Interviewer: A lone cysteine sits among the helical residues of this site. What is the target, and what do we start from?

Designer: It is a YafQ family toxin from a type II toxin-antitoxin system in Prevotellaceae, and the binder is an antibody Fv. Every structure and outcome here comes from computational prediction, not from an assay.

Interviewer: The target sequence is: MELKVTTQFKKDLKRYKHHVNLMNSLEIVLCRLQEEGEVAPEYLPHPLRGDYKDCMECHVMDDFLLIWFDKSEPVIKLLRLGSHAELFGKGKKK

The starting Fv is: VH: EVQLVQSGAEVKKPGASVKVSCKASGYTFTKYNIYWVRQAPGQGLEWIGEINPKSGRANFNEKFKSRATLTVDTSTSTAYLELSSLRSEDTAVYYCARGYFLKYWGQGTLVTVSS VL: DIQMTQSPSSLSASVGDRVTITCKASQNIYFFHAWFQQKPGKAPKGLIYSASRLASGVPSRFSGSGSGTDFTLTISSLQPEDFATYYCQQYLETPRTFGQGTKVEIK

Predicted complex (target, then binder):
């Protein structure tokens, strides 16, 4: 699989660049996503609906989520990294 | 085993075009992007671009975007780089590589541009 | 474009030496970093990806470390087959960019 880092994903990375545990967990998750096209079951992967049709979500750690688009084989577009509240709640980012 | 076999060496004059082929085997061709990298004599590595073999969509280093064309033929599992308006500074070994981490490389194709 | 700067440009070492090569990115590339080995007349070979993950079939004397902007390749005990040129690469964003290379020569 081919990972594509989107502009928004780079912004999300910058926000959390000092969160060492998140970065370590993200590296593990992305490595398997690149190798296998899927994340390990302990990260609770599942499809999203509605505006995120054709997107997947997993729990990288605690309340941090990774969202990716996987309908551009062999390319996986990395869309978002953030807390549930940040990505879906009142504190939306632009 | 995964193999990328490139076309033979080319000698061109300035202003001409060249088309380098990269035939893939040992894996499902549409599962991985093909990357193109060049190396001028005695110099380092320069990324040219990549192509998604399933969609045919390519991305380019802006330096080459106006002169480079990347294509695939999925029926023969072959990728192509075409570089037009050649100049002497385009003299290099041109490599194809497969996969996000560039794990598998072709043997390289020497393109010499001289008057 | 993200510039990758290696040092040293070249070094001389003996078999058995510990060799260290550094690579600096012009901006934060997190863990999107790789090392390659190239011998004369041959294509590059991947050694390390994700800054520290050893590629399959690569001897354990090779290791990578770093994150952000500063990365290091270490060869714990140099072998005769390790005399080559080494390149770092970032793959966070397009265009992918390589360092200028470090030539490791026999002393």
């Amino acid at each position: 699989m081919e990972l594509k880092v989107t502009t928004q994903f780079k912004k999300d990375l910058k926000r959390y660049k000092h969160h060492v545990n998140l970065m370590n967990s993200l590296e593990i998750v992305l490595c398997r996503l690149q190798e296998e096209g899927e994340v390990a079951p302990e990260y609770l992967p599942h499809p999203l609906r509605g505006d995120y049709k054709d997107c997947m979500e997993c729990h990288v750690m605690d309340d941090f989520l990774l969202i990716w688009f996987d309908k551009s084989e062999p390319v996986i577009k990395l869309l978002r990294l953030g807390s549930h509240a940040e990505l879906f709640g009142k504190g939306k980012k632009k | 085993e995964v193999q990328l076999v490139q076309s033979g060496a080319e000698v061109k004059k300035p202003g001409a075009s060249v088309k380098v082929s990269c035939k893939a085997s040992g894996y499902t061709f549409t599962k991985y992007n093909i990357y193109w990298v060049r190396q001028a004599p005695g110099q380092g590595l320069e990324w040219i671009g990549e192509i998604n073999p399933k969609s045919g969509r390519a991305n380019f280093n802006e330096k080459f975007k106006s002169r480079a064309t990347l294509t695939v033929d999925t029926s023969t599992s072959t990728a192509y780089l075409e570089l037009s308006s050649l100049r002497s500074e385009d003299t290099a070994v041109y490599y194809c590589a497969r996969g996000y981490f560039l794990k598998y490389w072709g043997q390289g194709t020497l393109v010499t541009v001289s008057s | 474009d993200i510039q990758m700067t290696q040092s040293p440009s070249s070094l001389s070492a003996s078999v058995g030496d510990r060799v260290t090569i550094t690579c600096k990115a012009s901006q934060n590339i997190y863990f999107f970093h790789a090392w390659f080995q190239q011998k004369p007349g041959k294509a590059p070979k991947g050694l390390i990806y994700s800054a520290s993950r050893l590629a399959s079939g690569v001897p354990s004397r090779f290791s990578g470390s770093g994150s952000g902007t500063d990365f290091t390749l270490t060869i714990s005990s140099l072998q005769p087959e390790d005399f080559a040129t080494y390149y770092c690469q970032q793959y966070l964003e397009t265009p992918r960019t390589f360092g200028q290379g470090t030539k490791v020569e026999i002393k």

How do we tell the residues apart?

Designer: Binder residues carry HC or LC, for heavy or light chain, and are numbered sequentially along each. All others are the target's. Each candidate is compared with the template, the best design so far.

Interviewer: What happens to binding with LC F32W and LC R96Y?

Designer: It likely goes up sharply. In CDR-L1, LC Phe32 meets only Val5, whereas tryptophan also covers Leu13 and Leu30, a hydrophobic patch suited to its larger ring. In CDR-L3, LC Arg96 has no steady partner, while tyrosine hydrogen-bonds to Lys4. Either change could contribute, and both enter the template.

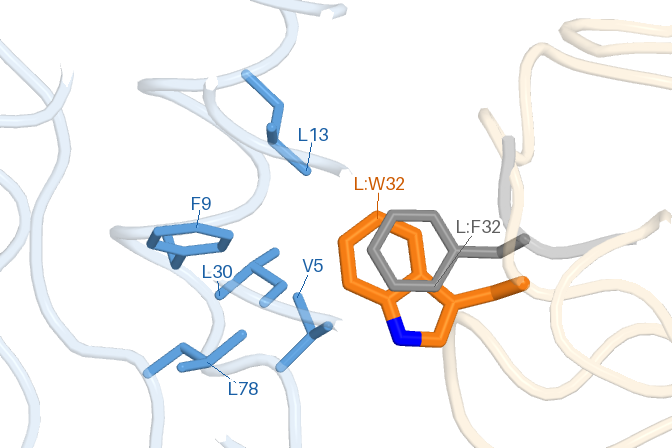
LC F32W beside Val5, Leu13 and Leu30, with the old side chain gray, the new one orange and target residues blue. Here and below, any dashes link polar atoms that lie close in one sampled model; the text follows the consensus of the predictions, so the two can differ.

Interviewer: How would you categorise HC K54Y with LC S50H?

Designer: Strongly affinity-reducing, by prediction. In the template, HC Lys54 in CDR-H2 forms a salt bridge with Glu73, and LC Ser50 in CDR-L2 hydrogen-bonds to Gln34. Lost charge or added bulk could hurt, but the candidate cannot be placed reliably, so the cause stays open.

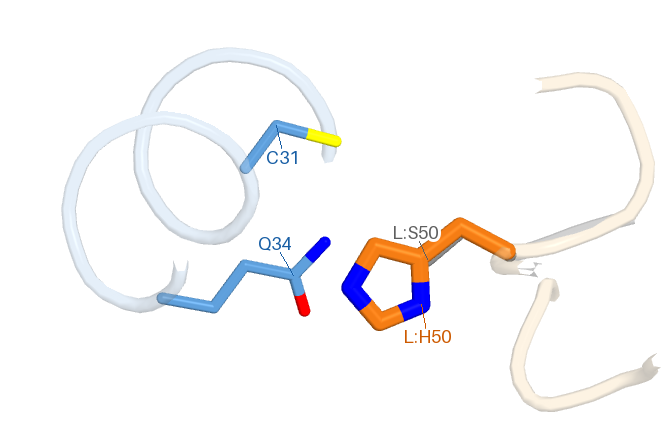
LC S50H near Cys31 and Gln34, laid onto the template's pose.

Interviewer: Is LC Y96S neutral for binding?

Designer: No, it's predicted to be very detrimental. The tyrosine's hydrogen bond to Lys4 goes, and serine finds no lasting contact. It has a hydroxyl too, but presumably lacks the reach.

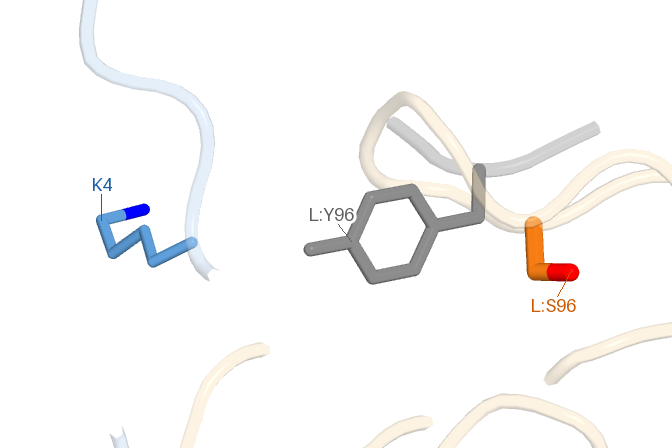
LC Y96S near Lys4.

Interviewer: What do HC K54H and HC G99Q do to binding?

Designer: It likely drops steeply. Histidine only brushes Glu73 and Pro74, giving up the salt bridge. In CDR-H3, glutamine hydrogen-bonds to Glu2, which glycine hardly reaches, but the bonds from HC Tyr35 to Lys4, LC Gln27 to Lys10 and LC Ser50 to Gln34 disappear. The new side chain may disturb the fit, though the changes can't be separated.

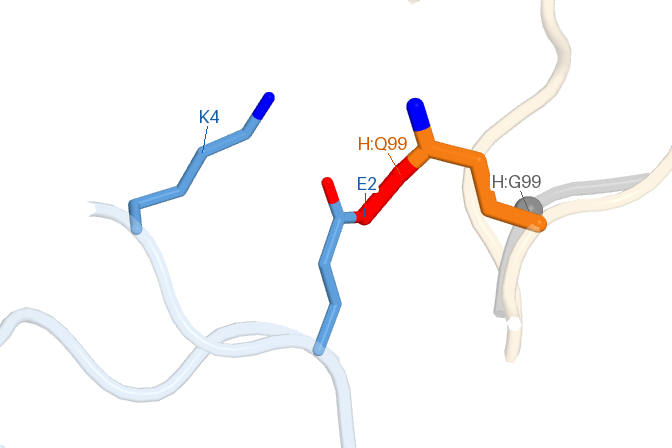
HC G99Q near Glu2 and Lys4.

Interviewer: Which category fits HC K31V with HC F101L?

Designer: Affinity-reducing in the prediction, and heavily so. HC Lys31 in CDR-H1 only grazes Pro74, and HC Phe101 in CDR-H3 rests against Gln34. The candidate has no dependable pose, and those modest contacts don't explain the loss.

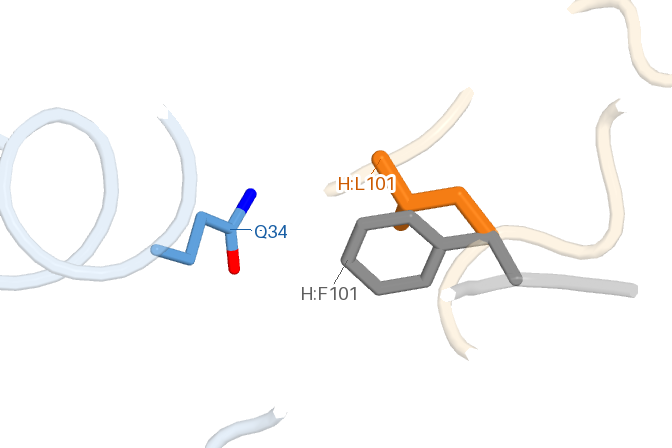
HC F101L near Gln34.

Interviewer: Is HC G99Y a neutral change?

Designer: No, it's computed to be very detrimental. Unlike glycine, the ring presses against Glu2, and HC Asn33 and LC Tyr96 gain bonds to that glutamate. But HC Tyr35 loses Lys4 and HC Tyr100 leaves Met1. I infer that bulk here forces its neighbours into a poorer arrangement.

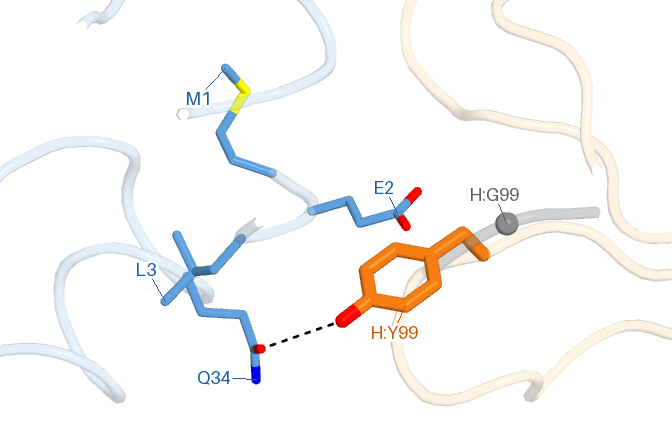
HC G99Y among Met1, Glu2, Leu3 and Gln34.

Interviewer: What happens to binding in the HC N33L candidate?

Designer: It likely goes up. This CDR-H1 asparagine makes only glancing contact with Glu2, Lys4, Pro74 and Val75. Leucine settles against Pro74 and Val75, nonpolar side chains that plausibly prefer it to an amide. An unfavourable approach between HC Glu50 and Glu2, both negative, also disappears. Leucine joins the template.

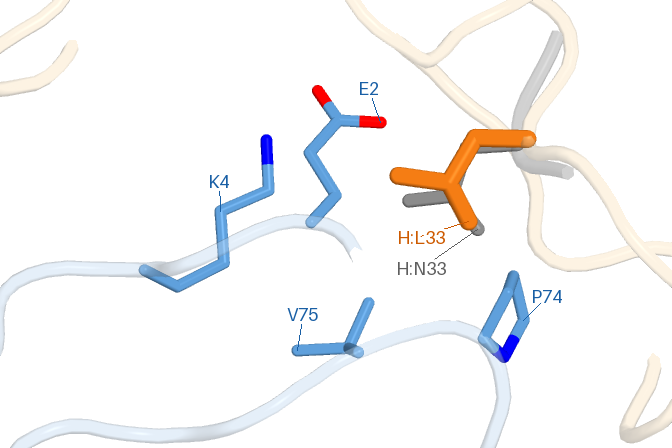
HC N33L among Glu2, Lys4, Pro74 and Val75.

Interviewer: How would you categorise HC Y100S?

Designer: Affinity-neutral, as modelled. The ring's contact with Met1 goes, but the backbone hydrogen bond to Glu2 survives, suggesting that the main chain does the work at this CDR-H3 position. The template stays.

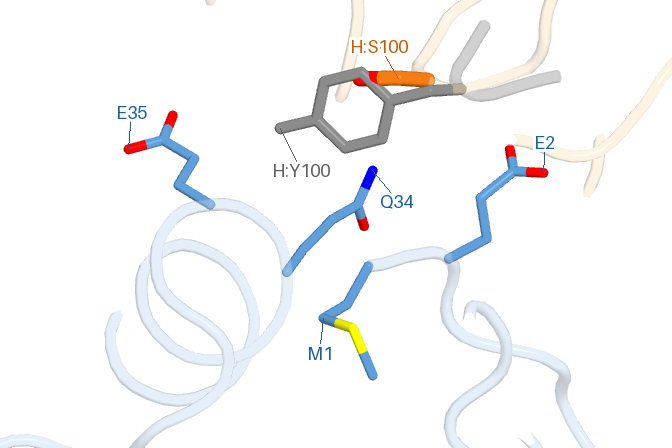
HC Y100S near Met1, Glu2, Gln34 and Glu35.

Interviewer: Are HC L33D and LC Y49R neutral together?

Designer: No, they're predicted to be severely detrimental. Aspartate puts a charge where leucine meets Pro74 and Val75, close to the acidic Glu2. Arginine replaces a framework tyrosine that skims Gln34 and Glu35. The aspartate looks ill-suited, but with no trustworthy pose, neither change can be singled out.

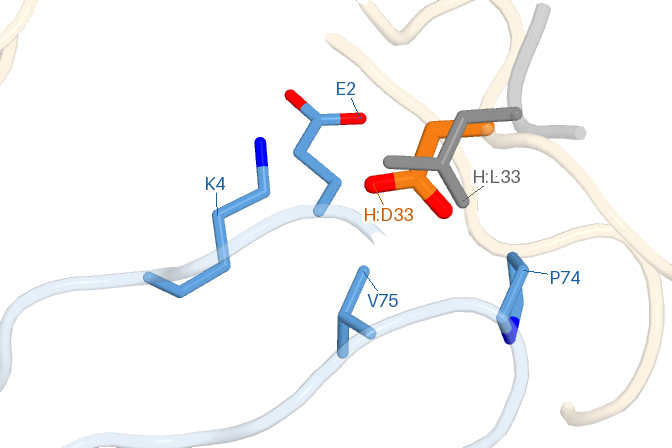
HC L33D among Glu2, Lys4, Pro74 and Val75.

Interviewer: What becomes of binding with HC Y32M and LC L92W?

Designer: It likely goes down. In CDR-H1, methionine just grazes Pro74, as tyrosine does. In CDR-L3, tryptophan adds Leu13 to leucine's contacts with Val5 and Lys10, but LC Tyr30 loses Met23 and its bond to the Lys14 backbone. The large ring may displace that neighbour, although the methionine could also matter.

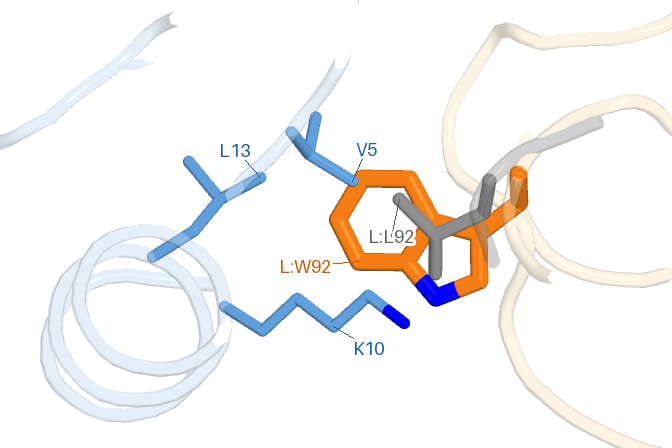
LC L92W beside Val5, Lys10 and Leu13.

Interviewer: Where do you place HC Y100G with HC F101Y?

Designer: Affinity-enhancing, by prediction. Glycine gives up Met1 but keeps the backbone bond to Glu2, and tyrosine lies against Gln34 as phenylalanine does. Elsewhere, LC Tyr30 loses Met23, but LC Phe31 gains Leu26, and Glu27 gains a hydrogen bond from LC Ser50 and a salt bridge from LC Arg53. The pair may let the light chain seat better, and both changes carry forward.

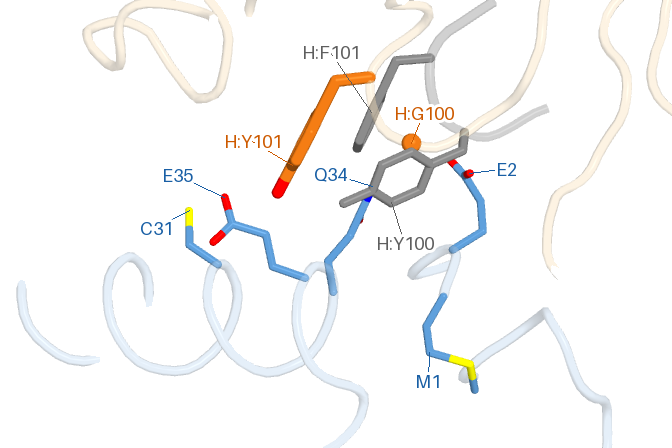
HC Y100G and HC F101Y near Met1, Glu2, Cys31, Gln34 and Glu35.

Interviewer: Is the pair LC Y30R and LC L92I neutral?

Designer: No, it's expected to be highly detrimental. LC Tyr30 in CDR-L1 lies against Leu13 and Lys17 and bonds to the Lys14 backbone, whereas arginine merely skims Leu13 and Met23. Isoleucine loosens leucine's hold on Val5, and the whole pose shifts. A positive charge probably suits this lysine-rich stretch poorly, though either change could be responsible.

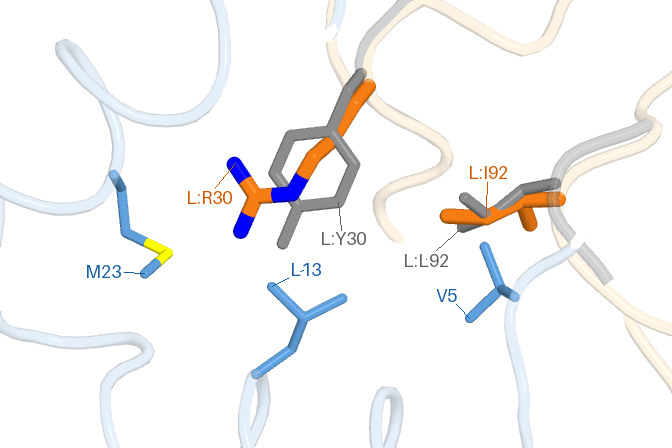
LC Y30R and LC L92I near Val5, Leu13 and Met23, with the old binder laid onto the new pose.

Interviewer: What does HC K31N do to binding?

Designer: It likely stays put. Lysine brushes Met1 and Pro74, and asparagine brushes only Pro74, so there seems little to lose. The template keeps lysine.

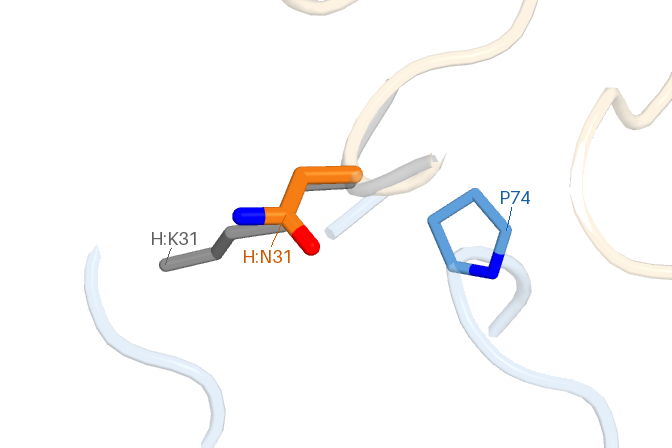
HC K31N near Pro74.

Interviewer: Which category is HC Y101T in?

Designer: Affinity-neutral, as computed. Threonine keeps only faint contact with Gln34, while LC Trp32 picks up Phe9. The ring here appears dispensable, though the template retains it.

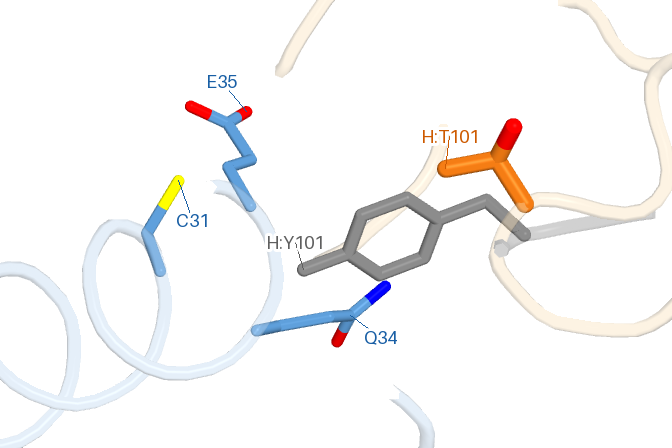
HC Y101T near Cys31, Gln34 and Glu35.

Interviewer: Are HC Y35N and HC K54N neutral?

Designer: Yes, predicted neutral, so neither is kept. Shortening HC Tyr35 in CDR-H1 removes its bonds to Glu2 and Lys4. HC Asn54 gives up the salt bridge but bonds to the Glu73 backbone in place of HC Asn52. HC Lys31 takes over the salt bridge, which may compensate. The contacts don't explain why losing the tyrosine is tolerated.

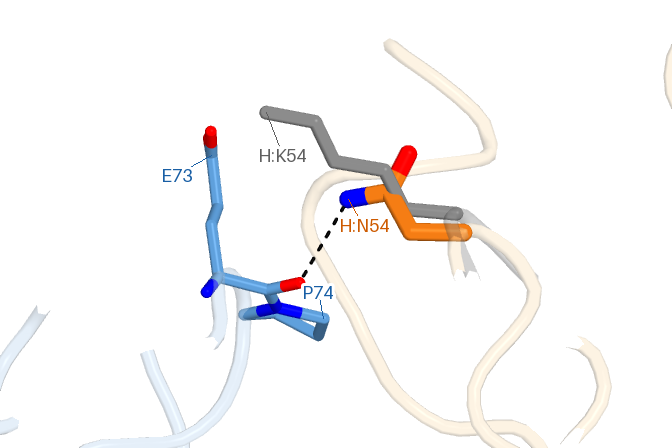
HC K54N beside Glu73 and Pro74.

Interviewer: What happens with HC K54S and LC F31I?

Designer: Binding likely falls a long way. Serine bonds to the Glu73 backbone, and HC Lys31 again supplies the salt bridge. In CDR-L1, phenylalanine spans Leu26, Glu27 and Leu30, but isoleucine reaches only Glu27. LC Ser50 and LC Arg53 also lose their bonds to Glu27, despite new bonds forming at Gln34. I suspect the missing ring, but it isn't changed alone.

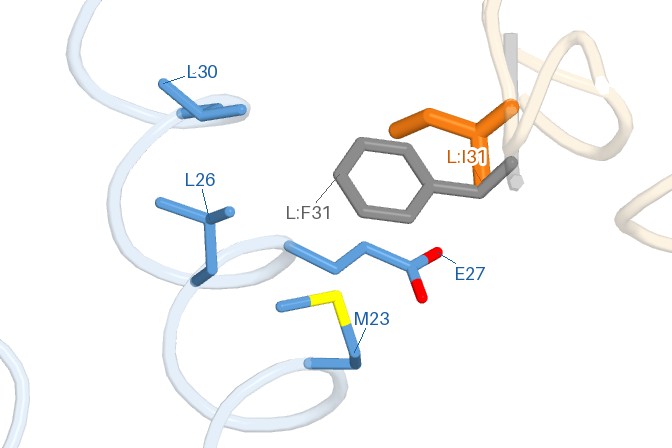
LC F31I beside Met23, Leu26, Glu27 and Leu30.

Interviewer: How would you categorise LC L92F?

Designer: Affinity-neutral in the prediction. Phenylalanine extends leucine's contact with Val5 to Lys10 and Leu13, yet the extra coverage brings no clear gain. Leucine stays.

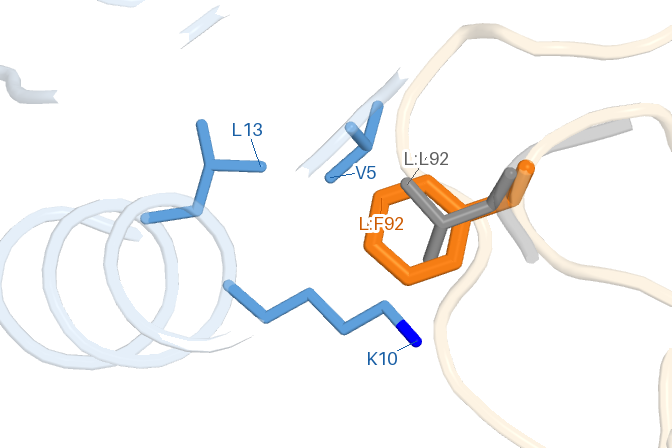
LC L92F beside Val5, Lys10 and Leu13.

Interviewer: Are HC N52S and HC G99A neutral?

Designer: Yes, neutral as modelled, and the template stands. In CDR-H2, serine loses asparagine's bond to the Glu73 backbone and only grazes Pro74. Alanine meets Glu2 more closely than glycine, while HC Tyr35 eases away from it. A methyl group seems to fit here, unless the changes offset each other.

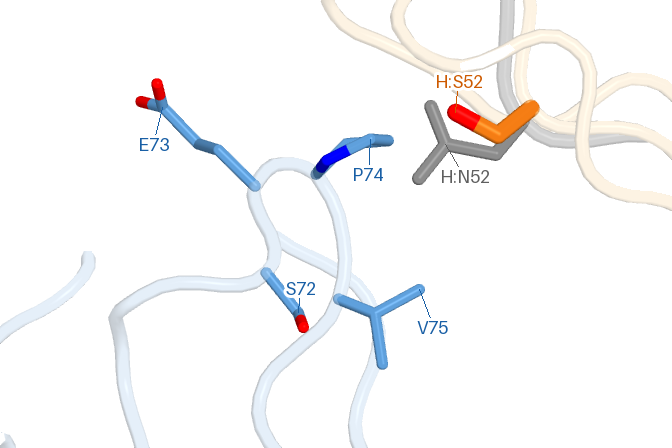
HC N52S near Ser72, Glu73, Pro74 and Val75.

Interviewer: Which design is best overall?

Designer: The one carrying HC N33L, Y100G and F101Y with LC F32W and R96Y. It is predicted to bind far better than the start, with a confidently modelled interface. Its sequence is: VH: EVQLVQSGAEVKKPGASVKVSCKASGYTFTKYLIYWVRQAPGQGLEWIGEINPKSGRANFNEKFKSRATLTVDTSTSTAYLELSSLRSEDTAVYYCARGGYLKYWGQGTLVTVSS VL: DIQMTQSPSSLSASVGDRVTITCKASQNIYFWHAWFQQKPGKAPKGLIYSASRLASGVPSRFSGSGSGTDFTLTISSLQPEDFATYYCQQYLETPYTFGQGTKVEIK

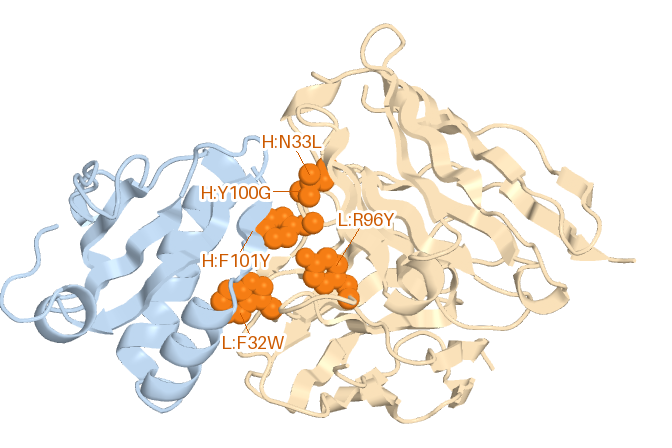
The final complex, with the target pale blue, the binder pale orange and side chains that differ from the start as orange spheres.

Interviewer: So what does this target want from a binder?

Designer: The predictions favour aromatics at LC positions 30 to 32, covering Val5, Leu13, Leu26 and Leu30, though the evidence comes from paired changes. The clearest single preferences are tyrosine at LC 96, long enough to reach Lys4, and nonpolar leucine at HC 33, against Pro74 and Val75.

Polar partners complete the modelled interface: LC Ser50 and LC Arg53 for Glu27, LC Glu93 for Lys10, HC Glu50 for Lys4, and a heavy-chain lysine for Glu73. HC 100 seems to need only its backbone bond to Glu2, and HC 101 tolerates threonine.

The predictions argue against bulk at HC 99 and, less directly, against an acid at HC 33 or arginine at LC 30. Nor do they reward enlarging LC 92 simply to touch more of the target.